User: A tryptophan in a loop, beside strands rich in tyrosine, marks this site on dihydrodipicolinate reductase from Alphaproteobacteria. How does my 70-residue minibinder sit there?

Target: MRRFALFFALWPGVLVAGDFQKLSGEEILTTLAGKKLEYGAGVWQVFEASMTTQYFSGGPSVGRWAVRGDQYCSTWPPADLWACYDVWRNGEAIRFVDDAGGQTVGVYAK

Starting binder: QDEEVEIPLFPLQLLEQAFVRAGMSNREARALAEEFRRRFEGVVKSGRAFRRAKEEFVREAIARFRAALQ

Co-folded model of the target and the binder:
């Protein structure tokens, strides 16, 4: 056994095993409500149980979120368009997938 | 591999927010946000670099929009 194998356990996301599982609408709600995700490099997002969401990237942005069917959706006033995403989960990693196949992965804040 | 950044999905809506605040229609704002995705797909390496690219793109797009109103 070699001590060098332990160097790969630096981040929670490194230990994620298995595959991402697609979440139902009910699972999206419990997975996000009241939670904070970190996207790296000081970028994070909070999903309040009040259905307010805050996205921080050099400064805060405030929007609304909702669960519609089996999707996470958000809107960011004064823009009035909604965008919806499939949500997948693998352990502490949450993946959002838009209708063009673009992906964003966040991990629960520690 | 390290050049690929998946964070841009949520920033598209935040770009739309910024553009509508500047006076663009929702259609114009969405089209510009999609242009940002096309330009930076597979290029931005970090959240800091992504934030800077976003801010610069927003400034340039708003300047072009205001010039077109002349």
């Amino acid at each position: 056994m070699r001590r060098f194998a332990l160097f790969f356990a630096l981040w929670p996301g490194v230990l994620v095993a298995g595959d991402f599982q697609k979440l139902s609408g009910e699972e999206i709600l419990t997975t996000l409500a009241g939670k904070k995700l970190e996207y790296g490099a000081g970028v994070w997002q909070v999903f309040e149980a009040s259905m307010t969401t805050q996205y921080f990237s050099g400064g805060p942005s405030v929007g609304r979120w909702a669960v519609r069917g089996d999707q996470y959706c958000s809107t960011w006033p004064p823009a009035d368009l909604w965008a919806c995403y499939d949500v997948w989960r693998n352990g502490e990693a949450i993946r959002f997938v838009d209708d063009a196949g673009g992906q964003t992965v966040g991990v629960y804040a520690k | 591999q390290d050049e690929e950044v998946e964070i841009p999905l949520f920033p598209l809506q935040l770009l739309e927010q910024a553009f509508v605040r500047a006076g663009m229609s929702n259609r114009e704002a969405r089209a510009l946000a999609e242009e940002f995705r096309r330009r930076f797909e597979g290029v931005v390496k970090s959240g800091r670099a992504f934030r800077r690219a976003k801010e610069e793109f927003v400034r340039e797009a708003i300047a072009r929009f205001r010039a077109a109103l002349q």

Expert: That tryptophan is the target's W76, met by Q13, L14 and Q17 of the binder's first helix. Earlier in that helix, F10 lies against the target's Y39, Y55, Y72, Y85, F96 and T104. All structures and effects on binding here are computed estimates, not measurements.

User: In helix 2, the binder's N26 hydrogen-bonds to target D80 and rests on L81. Assume N26W is introduced. Is binding predicted to drop?

Expert: Yes, it is predicted to drop, and the variant has no reliable pose. Tryptophan probably cannot replace the small amide's hydrogen bonds to D80.

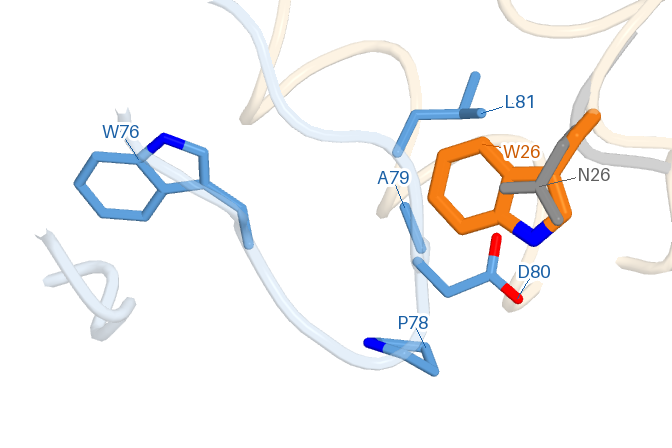
N26W is overlaid on the earlier pose near target D80 and L81, with the old side chain gray, the new one orange and target residues blue. Throughout, dashed lines are the polar contacts of just the one model drawn; the text goes by what most predictions agree on, which may be fewer bonds.

User: Binder P11 grazes target Y55, E16 grazes A79 and L81, K54 grazes S57, and R48 has no steady contact. How do P11F, E16N, R48Q and K54F, in helices 1 and 3, affect the predicted favourability of binding?

Expert: It goes down, and the binder's placement becomes uncertain. The new rings may crowd the interface, but no single change can be blamed.

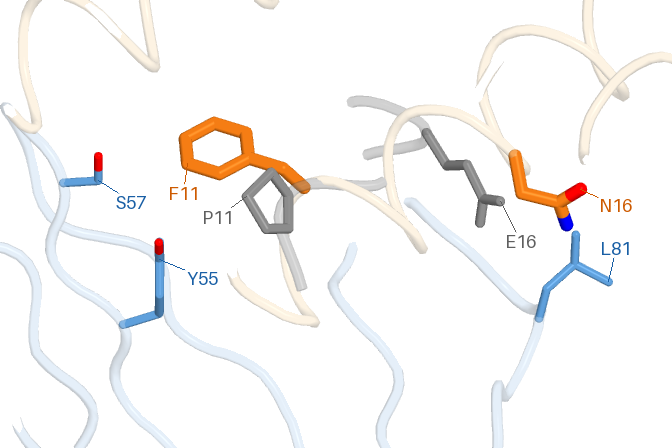
P11F and E16N are shown with target Y55, S57 and L81.

User: E6, in the binder's opening loop, brushes target Q103, T104 and V105. Is the E6S variant a stronger or weaker binder than the start?

Expert: Weaker, by prediction, with no dependable pose. Such faint contacts do not explain the loss. The start remains the best design so far.

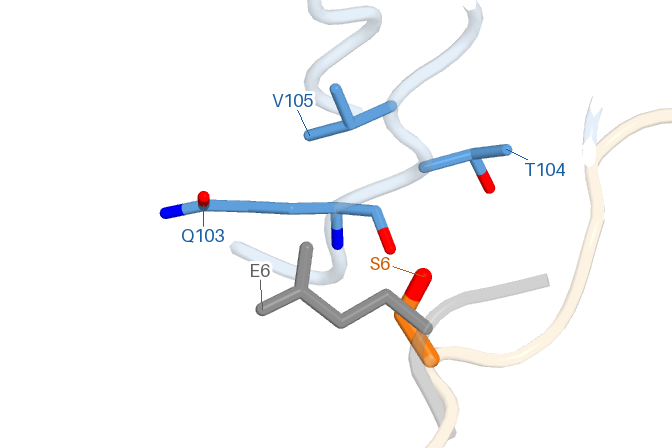
E6S is overlaid on the earlier pose beside target Q103, T104 and V105.

User: Binder A18, in helix 1, has no lasting contact with the target. In deciding what to keep, should I expect A18P to bind worse?

Expert: No, it is expected to bind better, so A18P is carried forward. The proline makes no steady contact either, but binder F10 gains a backbone hydrogen bond to target T104 and Q17 meets target P78, while L9 leaves target G102. Proline often bends helices, so it may act by adjusting how this one lies.

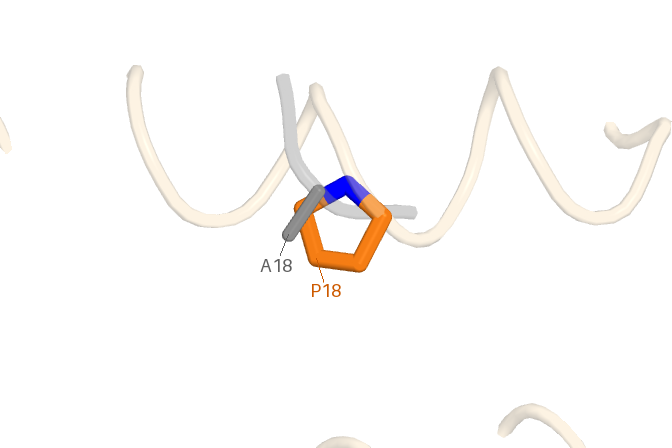
A18P is shown, with no target residue near enough to draw.

User: Binder L9 now skims target T104, F10 sits against Y72, Y85, F96 and T104, and E34 in helix 2 has no steady partner. Give a verdict on L9H, F10Q and E34R together: tighter, looser or the same?

Expert: Looser in the prediction, without a trustworthy pose. Removing phenylalanine from an aromatic patch is a plausible cost, though the three effects cannot be separated here.

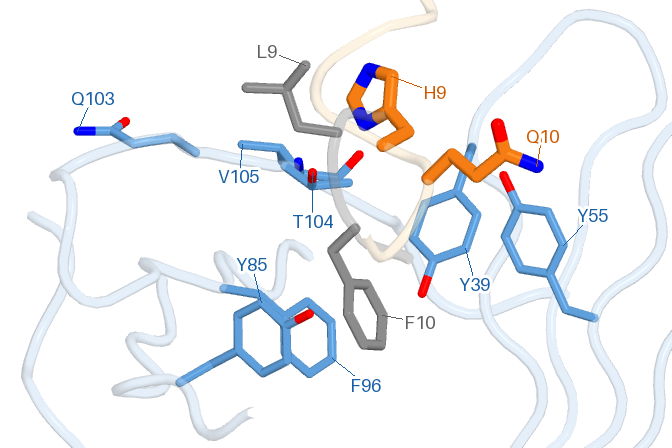
F10Q and L9H are overlaid on the earlier pose among target Y39, Y55, Y85, F96 and T104.

User: Binder E6 only grazes target Q103. Assume E6P is introduced. Is binding predicted to drop?

Expert: No, it is predicted to stay level. The proline finds no steady contact, so little seems gained or lost, and E6 stays.

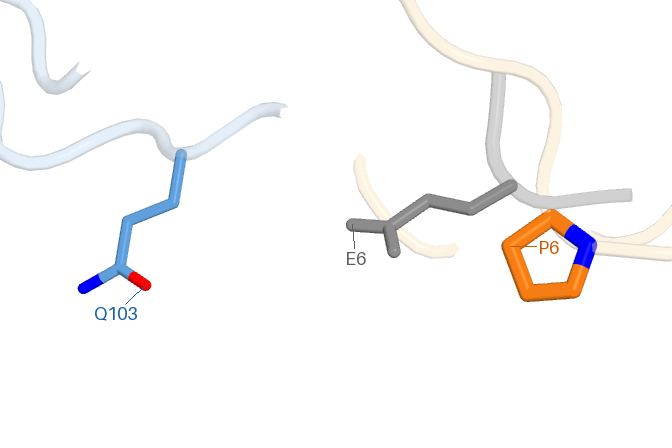
E6P is shown beside target Q103.

User: How does E34R alone, at that helix 2 position with no steady partner, affect the thermodynamic favourability of binding?

Expert: The computed favourability goes down, so the change is set aside. R34 does form a salt bridge with target D99, which leaves the loss unexplained by contacts. An attractive charge pair does not guarantee a gain.

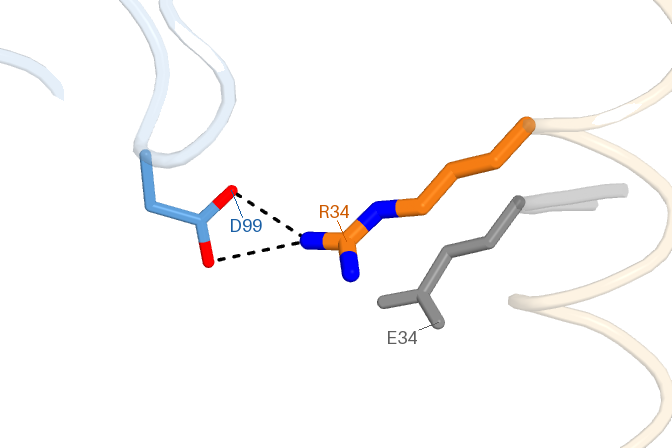
E34R is shown with target D99.

User: Binder L14, in helix 1, nestles against target Y55, S61 and W76. Is the L14E variant stronger or weaker than the best design so far?

Expert: It is predicted to be far weaker, and cannot be placed with confidence. Leucine suits those aromatic faces, whereas a carboxylate would probably shed water there with no positive charge to compensate.

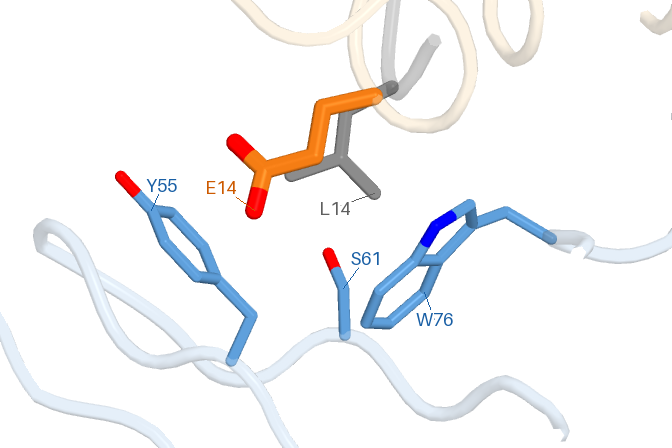
L14E is overlaid on the earlier pose against target Y55, S61 and W76.

User: Binder E4, in the loop, has no steady contact. L9 skims target T104, F10 occupies the Y85 and F96 patch, and P11 now rests on Y55 and W76. Should a variant with E4P, L9H, F10Q and P11E bind worse?

Expert: No, it is predicted to bind better, and all four changes join A18P. H9 takes over the patch, touching target Y85, F96 and T104, with a backbone hydrogen bond to T104. Q10 hydrogen-bonds to target Q45 and lies against Y55 and W76, E11 hydrogen-bonds to target Y55 and S57, and P4 has no steady partner. L9H and F10Q also appear in an earlier, poorer variant, so their value probably depends on the accompanying changes.

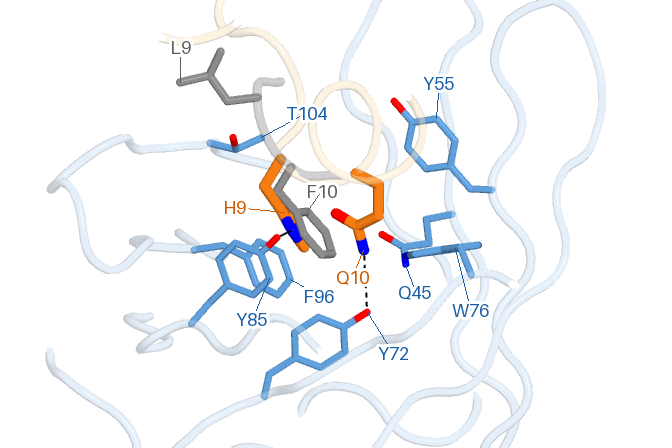
F10Q and L9H are shown with target Q45, Y55, W76, Y85, F96 and T104.

User: With binder H9 against target Y85, F96 and T104, what is the verdict on H9W: tighter, looser or the same?

Expert: Much tighter, as modelled, and it is kept. W9 retains the backbone bond to target T104 but lies against G102. Binder Q10 gains contact with target Y85 and T104, including a backbone bond to the latter, while binder P8 leaves target Y39, Y55 and T104. The benefit may come from this rearrangement as much as from the larger ring itself.

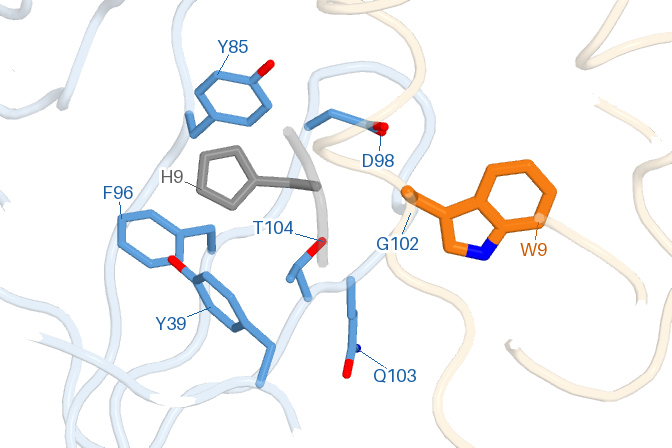
H9W is shown with target Y85, F96, G102 and T104.

User: Binder Q13 hydrogen-bonds to target S74 and Y85, L14 leans on Y55 and W76, E16 brushes A79 and L81, and N26 bonds to D80. How do Q13N, L14F, E16Y and N26D affect predicted favourability?

Expert: It falls sharply, and no credible pose emerges. Asparagine may be too short for glutamine's bonds, the rings may crowd the site, and aspartate may repel target D80. Any of these could contribute.

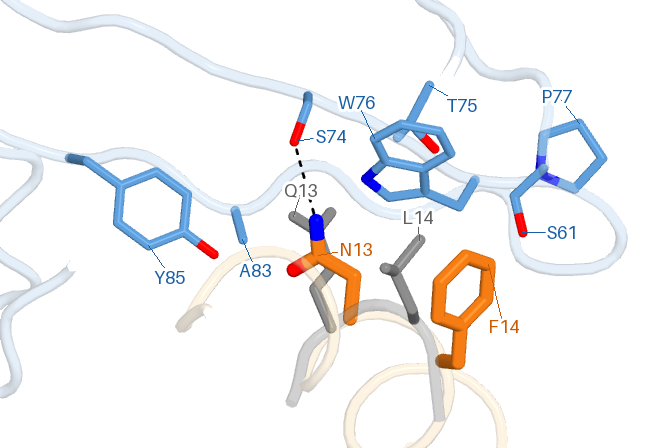
Q13N and L14F are shown with target S61, S74, W76 and Y85.

User: Binder E6 grazes target V105, W9 contacts G102 and T104, and E34 has no steady partner. Is a variant with E6P, W9H and E34R stronger or weaker than the best design so far?

Expert: Stronger, by prediction, and all three are carried forward. The pose shifts: P6 settles on target Y39, G40 and V43, H9 returns to Y85, F96 and T104, and R34 forms salt bridges with D98 and D99. Binder P8 regains target Y39 and Y55, and E3 bonds to the backbone of target A41, while Q10 leaves target Y85 and T104.

In the earlier single comparisons, E6P is neutral, E34R is unfavourable and histidine trails tryptophan by far. The changes therefore seem to cooperate in the shifted pose.

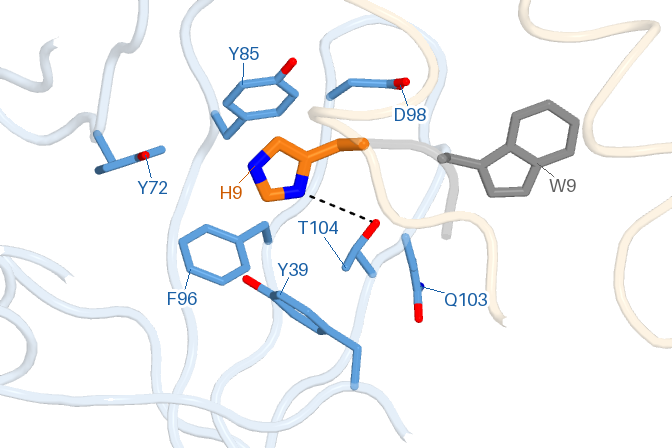
W9H is shown with target Y39, Y85, F96 and T104.

User: P8, in the binder's loop, sits against target Y39, V43 and Y55. Should I expect the P8A variant to bind worse?

Expert: Yes, it is expected to bind far worse. Alanine still touches target Y39 and Y55 but loses V43, although binder L14 gains target S61. Proline's ring probably both fills this spot and stiffens the loop.

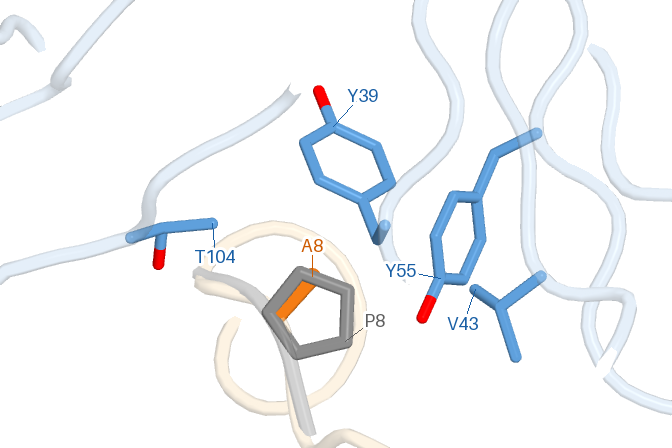
P8A is shown with target Y39, V43, Y55 and T104.

User: Binder P8 has those same partners, H9 lies on target Y85, F96 and T104, and Q13 bonds to S74 and Y85. What is the verdict on P8N, H9M and Q13H?

Expert: Much looser in the prediction. M9 still fills the aromatic patch, but N8 loses target V43 and Y55, and H13 trades the bonds to target S74 and Y85 for ones to W76 and the L81 backbone. Binder Q17 and R37 also lose hydrogen bonds. Given P8A, losing proline is a likely contributor, though it is not isolated here.

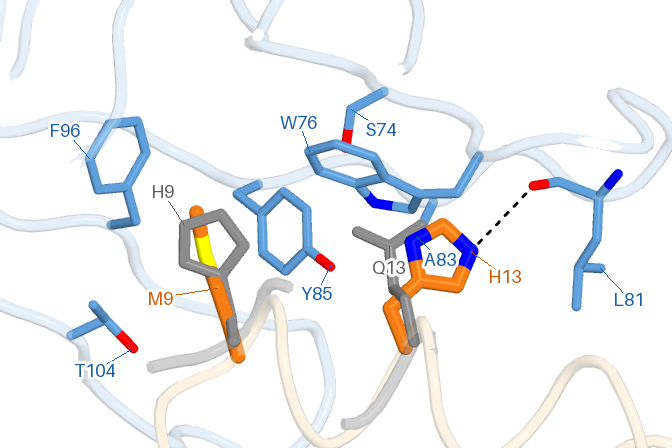
Q13H and H9M are shown with target S74, W76, L81, Y85 and F96.

User: Binder E3 bonds to the backbone of target A41, Q13 bonds to S74 and Y85, and R30 in helix 2 pairs with D99. Assume E3T, Q13E and R30N are introduced. Is binding predicted to drop?

Expert: No, it is predicted to stay about level, and the variant is not adopted. T3 touches target A41 without the bond, and N30 loses the salt bridge. E13, similar in length to glutamine, hydrogen-bonds to target S74, W76 and Y85. Either the lost contacts matter little or E13 offsets them.

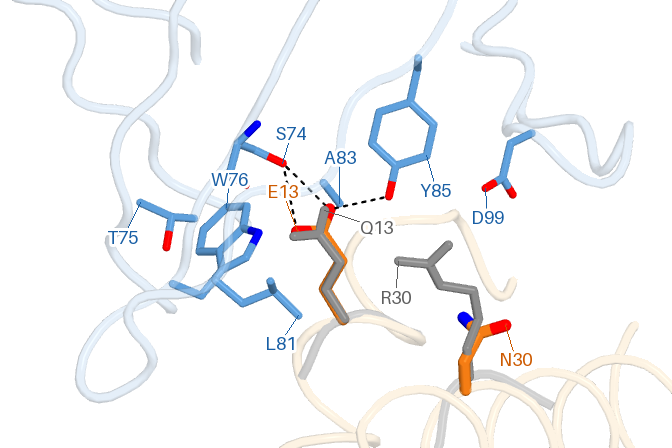
Q13E and R30N are shown with target S74, W76, Y85 and D99.

User: Binder E11, in helix 1, touches and hydrogen-bonds to target Y55. How does E11Q affect the favourability of binding?

Expert: As computed, it is essentially unaffected, so E11 stays. Glutamine keeps both interactions with Y55, suggesting that the charge is dispensable.

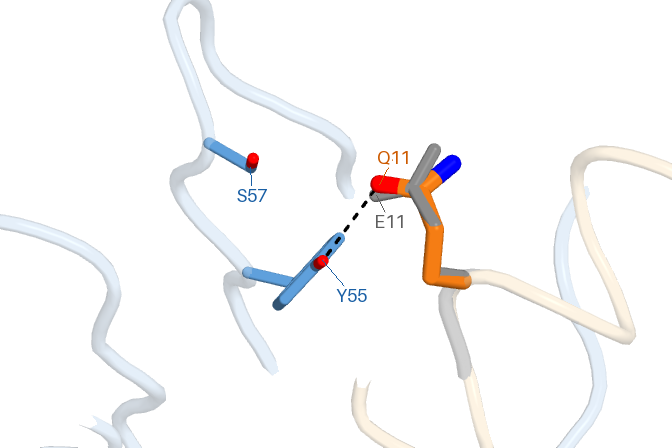
E11Q is shown with target Y55 and S57.

User: Which design comes out best, and what does this target want from a binder?

Expert: The best carries E4P, E6P, L9H, F10Q, P11E, A18P and E34R. It is predicted to bind far better than the start, with a confidently modelled interface.

Final binder: QDEPVPIPHQELQLLEQPFVRAGMSNREARALAREFRRRFEGVVKSGRAFRRAKEEFVREAIARFRAALQ

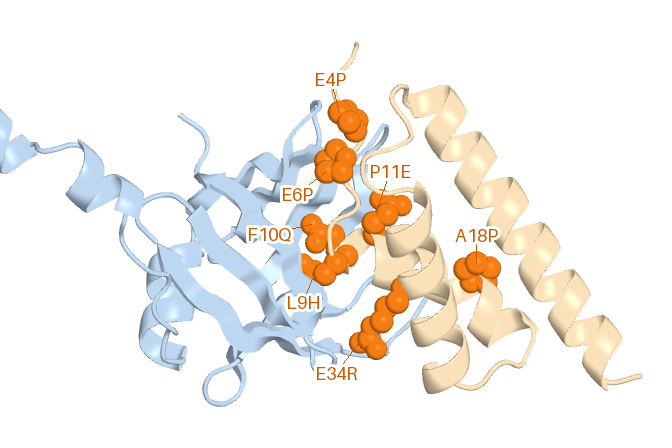
The final complex is shown with the target pale blue, the binder pale orange and side chains that differ from the start as orange spheres.

The predictions favour a binder loop with prolines at 6 and 8 lying over target Y39 and V43, with the clearest evidence for P8. Position 9 does well with a ring and a backbone bond to target T104. Tryptophan wins the direct comparison, while histidine serves in the final combination.

Along helix 1, they favour polar side chains at 10 and 11 that reach target Q45 and Y55, glutamine or perhaps glutamate at 13 for target S74 and Y85, and leucine at 14 against target Y55 and W76. Proline at 18 appears to help indirectly. In helix 2, arginine at 34 pairs with target D98 and D99, but features in a gain only alongside other changes.

The predictions argue against a negative charge at binder position 14, replacing P8 and, at least in the starting design, serine at 6 or tryptophan at 26. Asparagine and histidine at 13 are suspect, though neither is tested alone. Above all, they favour judging each change together with its neighbours and the pose they produce.